Mutating a nanobody against the sugar diacid utilization regulator SdaR

The nanobody covers a mostly helical surface of SdaR, from Enterobacterales. One part is rich in charged and polar side chains, with a few aliphatic ones among them. The other, near the end of the chain shown, presents a proline, a tryptophan, an isoleucine and a leucine.

Target sequence: MIEVGSKVQPQRQIYYFREMAMLCLFRVLEDSYMVNFFINNVRQLLEHDSGEVLLDTLSSFIANNAEPGKTSLLLGIHRNTLTYRLQQIKKHIQLDPMVFTDLTQLAVSVHCYRRLNPRQSEWIDSLS

Starting nanobody: EVQLVESGGGLVQPGGSLRLSCAASGFYIQNRDSSWVRQAPGKGLEWIGRIDVVDRIKYNPSLKSLVTISRDNSKNTLYLQMNSLRAEDTATYYCATVLRDYSDRLRVYWGQGTTVTVSS

Here is the predicted structure of the unmutated complex.
């Protein structure tokens, strides 16, 4: 049997490099003016009444490998509600979460937004 | 390099108005929340309010009627309009933003502050 530790270690090293590459990409994007384009996708969503709920739904959909059944289960909502929300996202941003290339752009947008707007920014609210 | 520079402070009479500015460089204010905070002499920090990426504002309830926060993304500048000023509004006013440092750790970045003195 080929060394199990060797397989695991090379896989672990590749996993670290993959995580580091993605972090570097987002760091470079965040420092560029181009990040404004991706943040604008989230801004267009947040301007609407249900924007926060739709953003959370989109985030969960991306995190669950774009699987509607898994996403609706984890959100505690009916499949029809998920479908409706994904249609509203498409309507507001003009990108279809069910189309892979559009979802790729949305995933970058959501990730950039979450990195630039961490919940820790609300800490300042507690100063008084 | 990240900088926040407050300006517009000064001496003002009670009942007067003042507009403070916070010029940001090294990042884009349009992409994140930014806040105003003040510190009266000998007192702790007091939160004034926070503006988000869609220009929705959360105010400290005790100051809500006295202040207005806005920003101009084309100038990368945050504003604080204060009206009906009182002696108790005498303070150093700061803008603040949470950003990531070189090590990707979250830090609060502050300006140097601008001093407002409300006095006869």

Numbering is sequential along each chain and follows no antibody scheme. Every structure and effect here rests on a computer prediction of the interface, with nothing measured. Each variant is made from, and compared with, the best design so far, called the template.

1. D33I replaces a CDR1 aspartate that hydrogen bonds to target S121 and, through its backbone, to target N117. The variant is a better predicted binder and becomes the template. I33 lies against target N117, P118 and W123, a patch that probably suits a hydrocarbon better than a charge. The pose also shifts: binder R32 gains a salt bridge to target D31, while binder Q30 loses its hydrogen bonds.

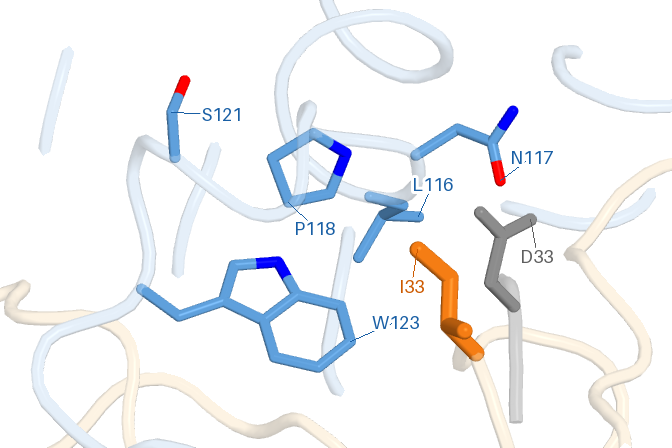
D33I beside target N117, P118, S121 and W123, with the old side chain gray, the new one orange and target residues blue. Only one of the repeated predictions is pictured each time, with dashes for its possible hydrogen bonds; the text counts only contacts that most of the models share.

2. L106P and V108N alter CDR3 residues that touch target P118 and W123, respectively. Predicted binding is about the same, so the template stays. P106 still meets target P118 and N108 now meets target I124, while small gains and losses elsewhere may cancel.

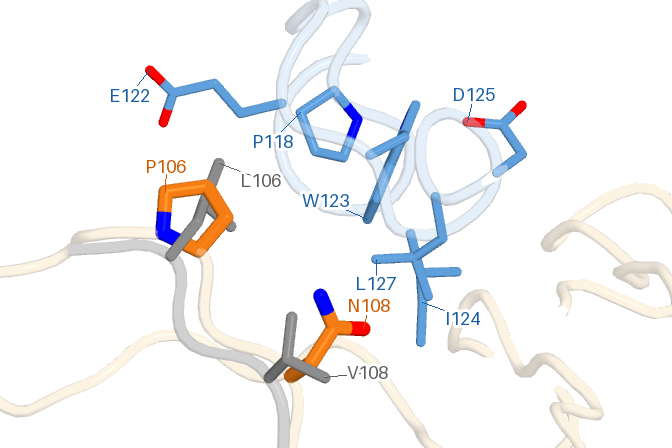
L106P and V108N with target P118, W123, I124 and L127.

3. S34T and S35M change two CDR1 serines, neither in consistent contact with the target. This variant outperforms the template in silico, and both mutations are carried forward. T34 stays out of the interface, but M35 reaches target W123 and L127. A long, flexible nonpolar side chain plausibly fills space that serine leaves open, though a contribution from T34 cannot be excluded.

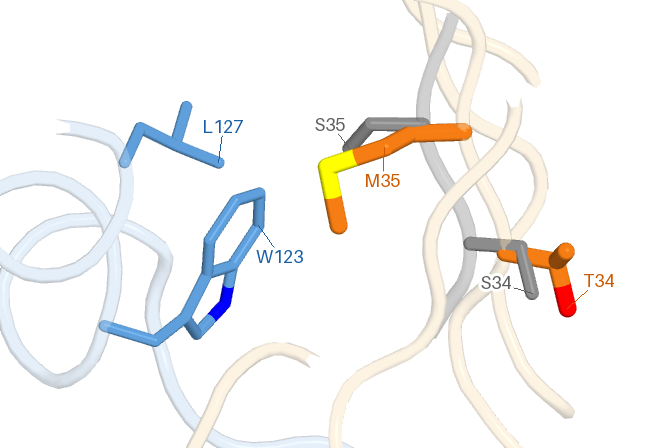
S35M and S34T with target W123 and L127.

4. R56K and V98W come together. In CDR2, R56 forms a salt bridge with target E52 and both touches target L46 and hydrogen bonds to its backbone; in CDR3, V98 rests on target W123. The pair is predicted to destabilize the complex severely. K56 keeps only the salt bridge, and W98 still meets target W123. Losing arginine's extra contacts, crowding by the indole, or both could be responsible.

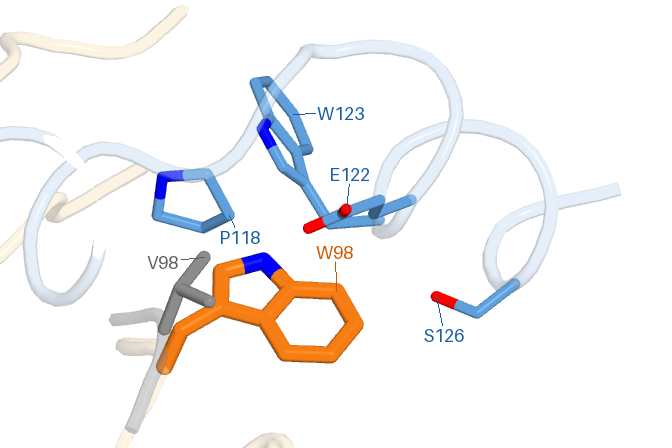
V98W with target P118, E122, W123 and S126.

5. D55G and D104Y remove two binder carboxylates. D55 in CDR2 pairs with target R43, while D104 in CDR3 pairs with target R27 and R115 and touches target L23. The variant is a far poorer predicted binder and cannot be placed reliably on SdaR. Lost charge pairing is a reasonable explanation, but the two mutations cannot be separated.

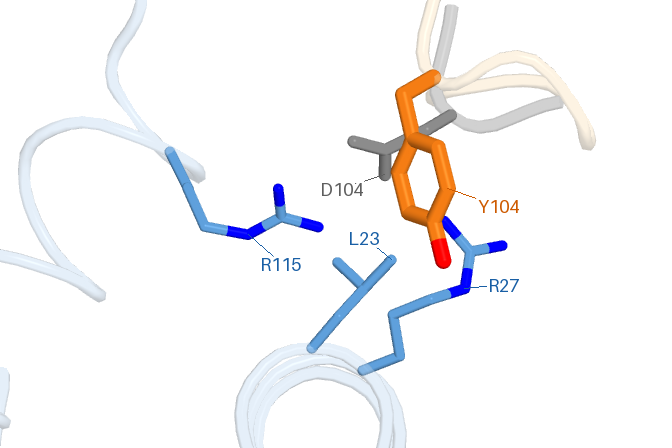
D104Y, overlaid on the template's pose, with target L23, R27 and R115.

6. Y102D replaces a CDR3 tyrosine that only grazes target R27. The variant is predicted to bind far worse, and its position on the target is uncertain. So marginal a contact does not explain this. One possibility is that another negative charge near binder D101 and D104 disturbs the loop.

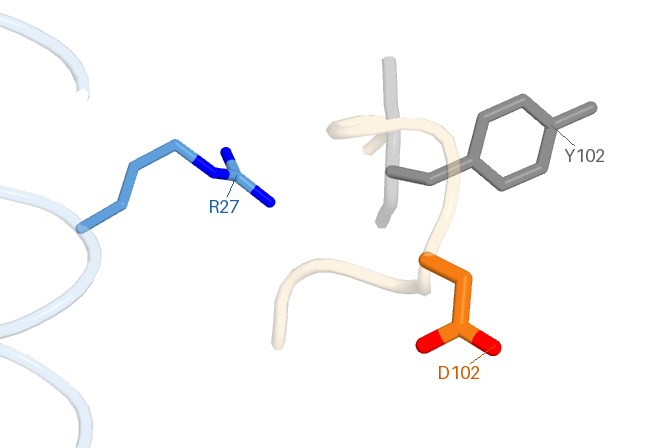
Y102D, overlaid on the template's pose, with target R27.

7. I33D restores the starting aspartate where isoleucine contacts target N117, P118 and W123, and V108A trims a valine lying against target S126 and L127. The combination underperforms badly in silico. D33 holds only target N117, A108 has no lasting contact, and the pose shifts. Both mutations remove nonpolar contact with the target's terminal stretch, which is the likely cost.

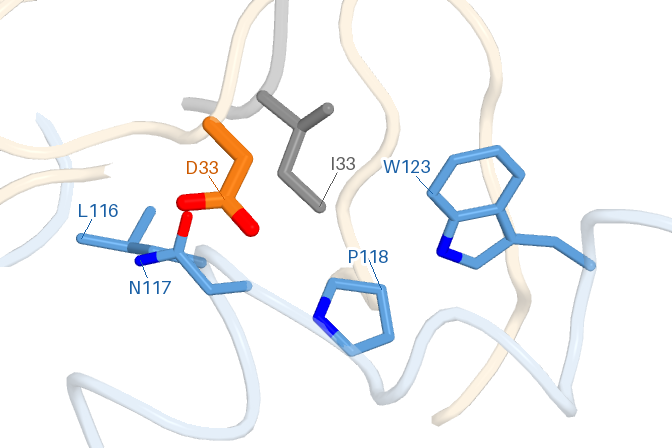
I33D with target L116, N117, P118 and W123.

8. Y28N replaces a CDR1 ring resting on target S32 and Y33, while I33D again removes the isoleucine beside target N117, P118 and W123. Predicted binding is much worse. N28 merely brushes target N36, D33 loses target P118 and W123, and the shifted pose breaks the salt bridge from binder R32 to target D31. This fits the preference for isoleucine in variant 1, leaving the cost of Y28N unknown.

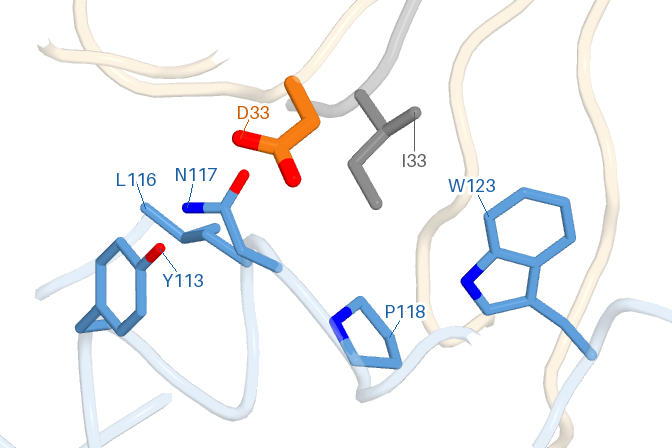
I33D with target Y113, N117, P118 and W123.

9. L106Y and V108W put aromatics into CDR3, where L106 touches target P118 and E122, and V108 touches target S126 and L127. The result is a poorer predicted binder. Both rings reach target W123, and they add hydrogen bonds to target E122 and S126. However, binder R32 loses target E30 and L116, and binder M35 loses target L127. The bulk may improve local contact at the expense of the overall fit.

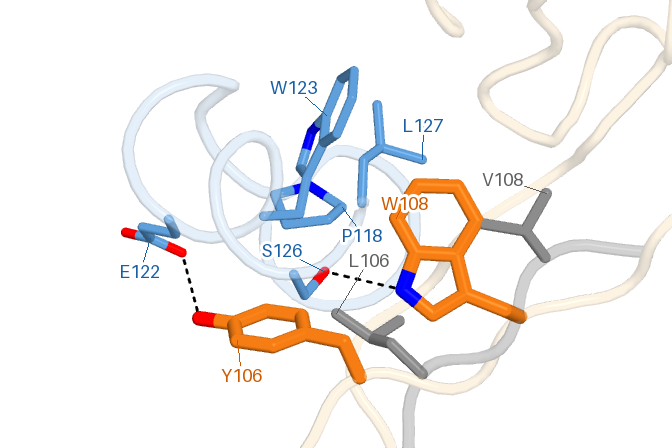
L106Y and V108W with target P118, E122, W123, S126 and L127.

10. R32N shortens a CDR1 arginine that pairs with target D31, hydrogen bonds to the backbone of target E30 and touches target L116. With it, L106H replaces the leucine on target P118 and E122. The variant is predicted to bind worse. H106 adds target W123 and a backbone hydrogen bond to target I124, but N32 retains only a faint contact with target L116. The arginine's lost interactions may outweigh those gains.

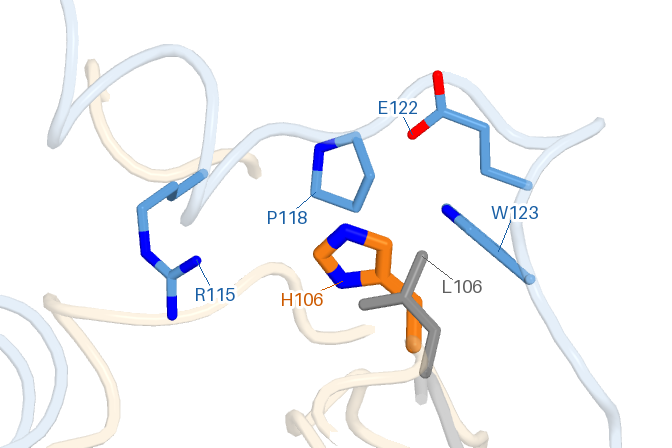
L106H with target R115, P118, E122 and W123.

11. R56W replaces the binder arginine at target L46 and E52, and D104E lengthens the acid at target L23, R27 and R115. The variant performs about equally in silico and is not adopted. E104 keeps the same contacts, salt bridges included, while W56 lies on target L46 and E52 without a charge pair. The acidic site seems to tolerate extra length, and packing may make up for charge at position 56.

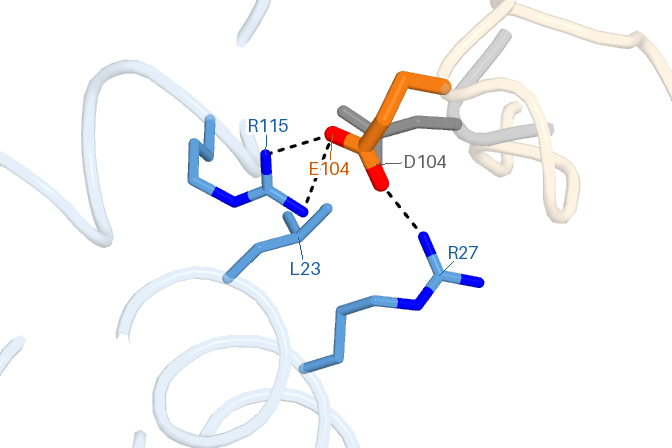
D104E with target L23, R27 and R115.

12. N31D and Y102D add acids where binder N31 touches target V35 and binder Y102 skims target R27. They are predicted to destabilize the complex strongly. Binder D31 hardly reaches target L116, and D102 finds no stable partner. Y102D was very damaging alone, so this says little about N31D, although nearby target E30 and D31 could repel it.

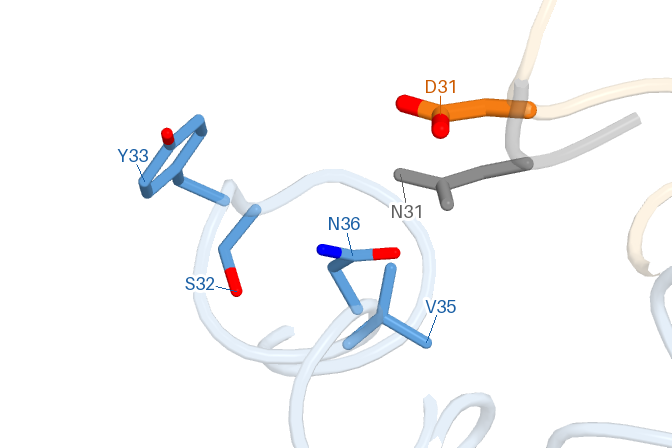
N31D with target S32, Y33, V35 and N36.

13. Y28F removes the hydroxyl from the binder ring on target S32 and Y33, and M35S takes away the methionine on target W123 and L127. This is a much poorer predicted binder. F28 keeps the ring's contacts, whereas S35 scarcely reaches either partner. Together with variant 3, that points toward the methionine, though neither variant changes it alone.

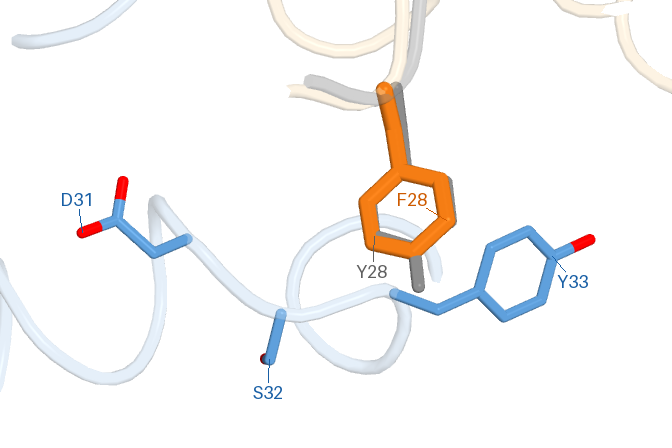
Y28F with target D31, S32 and Y33.

14. R32D reverses the binder charge at target E30, D31 and L116, D55P removes the partner of target R43, and Y102W enlarges the ring just touching target R27. The variant underperforms by a wide margin in silico. D32 only brushes target L116, P55 has no consistent contact, and W102 remains marginal. Broken salt bridges and an acid facing acids are likely causes, and proline may also strain CDR2.

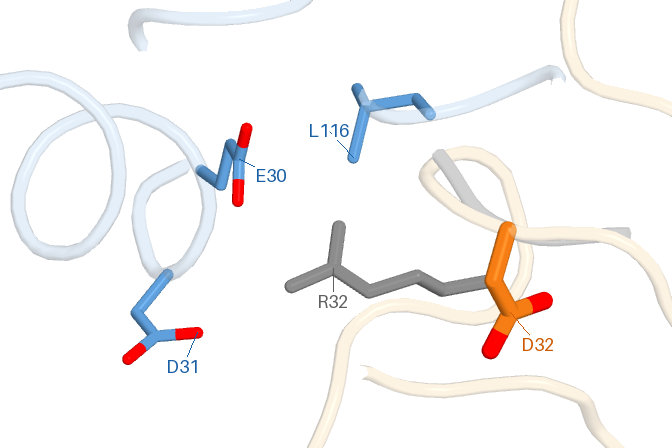
R32D with target E30, D31 and L116.

15. V98L modestly enlarges the CDR3 side chain on target W123. Predicted binding is essentially unchanged, and the template is kept. L98 touches the same tryptophan while binder I33 loses contact with it, suggesting that the packing is merely redistributed.

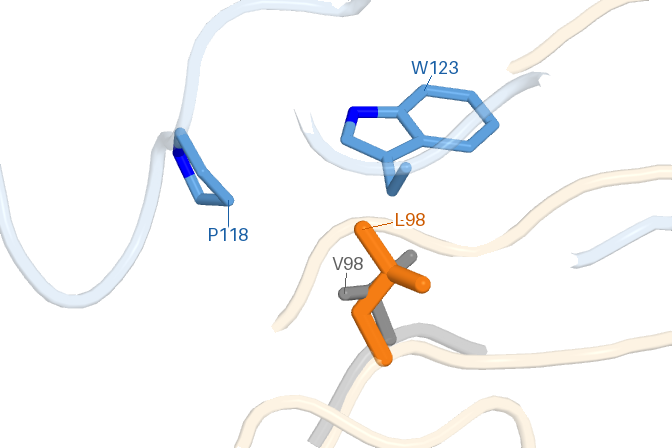
V98L with target P118 and W123.

16. N31S, R50Y and V98L span the three CDRs. Binder N31 touches target V35, R50 has no regular partner, and V98 sits on target W123. The variant is predicted to bind better and becomes the template. S31 hydrogen bonds to target N36, and L98 stays on target W123. Y50 lies against target Q120 and W123 and hydrogen bonds to the glutamine. Since V98L alone was neutral, the gain probably involves S31, Y50 or both.

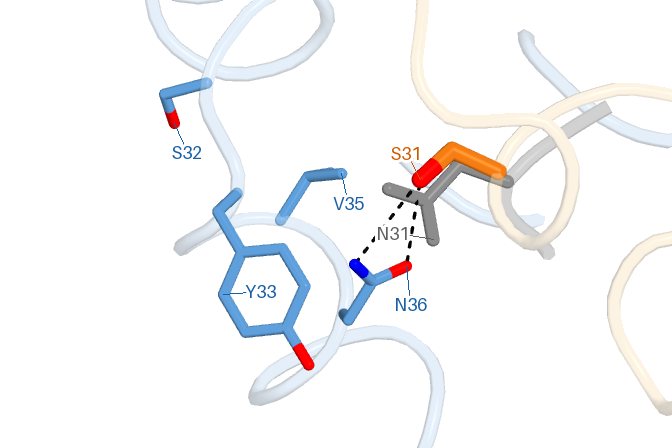
N31S with target S32, Y33, V35 and N36.

Variant 16 is the best design overall. It carries N31S, D33I, S34T, S35M, R50Y and V98L, has a confidently modelled interface, and is a far better predicted binder than the starting nanobody.

Final sequence: EVQLVESGGGLVQPGGSLRLSCAASGFYIQSRITMWVRQAPGKGLEWIGYIDVVDRIKYNPSLKSLVTISRDNSKNTLYLQMNSLRAEDTATYYCATLLRDYSDRLRVYWGQGTTVTVSS

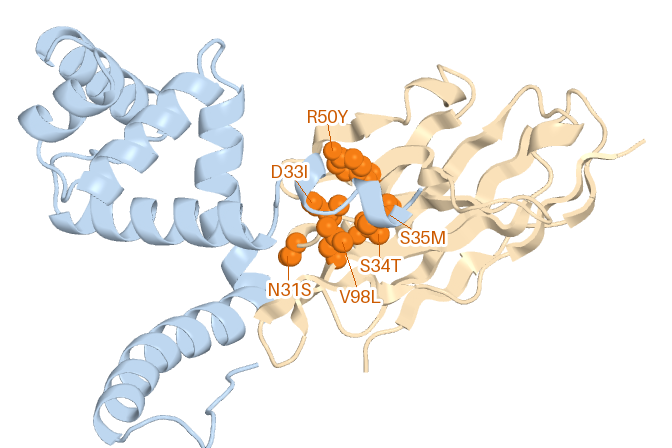
The final complex, with the target pale blue, the binder pale orange and side chains that differ from the start as orange spheres.

The predictions favor a binder that surrounds target P118, W123 and L127 with moderately sized nonpolar side chains. Isoleucine at binder position 33 has the clearest support, followed by methionine at 35, and either valine or leucine serves at 98. Binder V108 and framework V37, W47 and W110 also cover target L127. Tyrosine at 50 and serine at 31 add hydrogen bonds, although they were only tested in combination.

On the charged part of the surface, the predictions favor complementary partners: arginine at binder position 32 for target E30 and D31, aspartate at 55 for target R43, and either acid at 104 for target R27 and R115. This evidence also comes from combined mutations. The clearest things to avoid are aspartate at binder positions 33 and 102. Tryptophan at 98 and paired aromatics at 106 and 108 also appear only in poorer predicted binders, the latter despite making extra contacts of their own.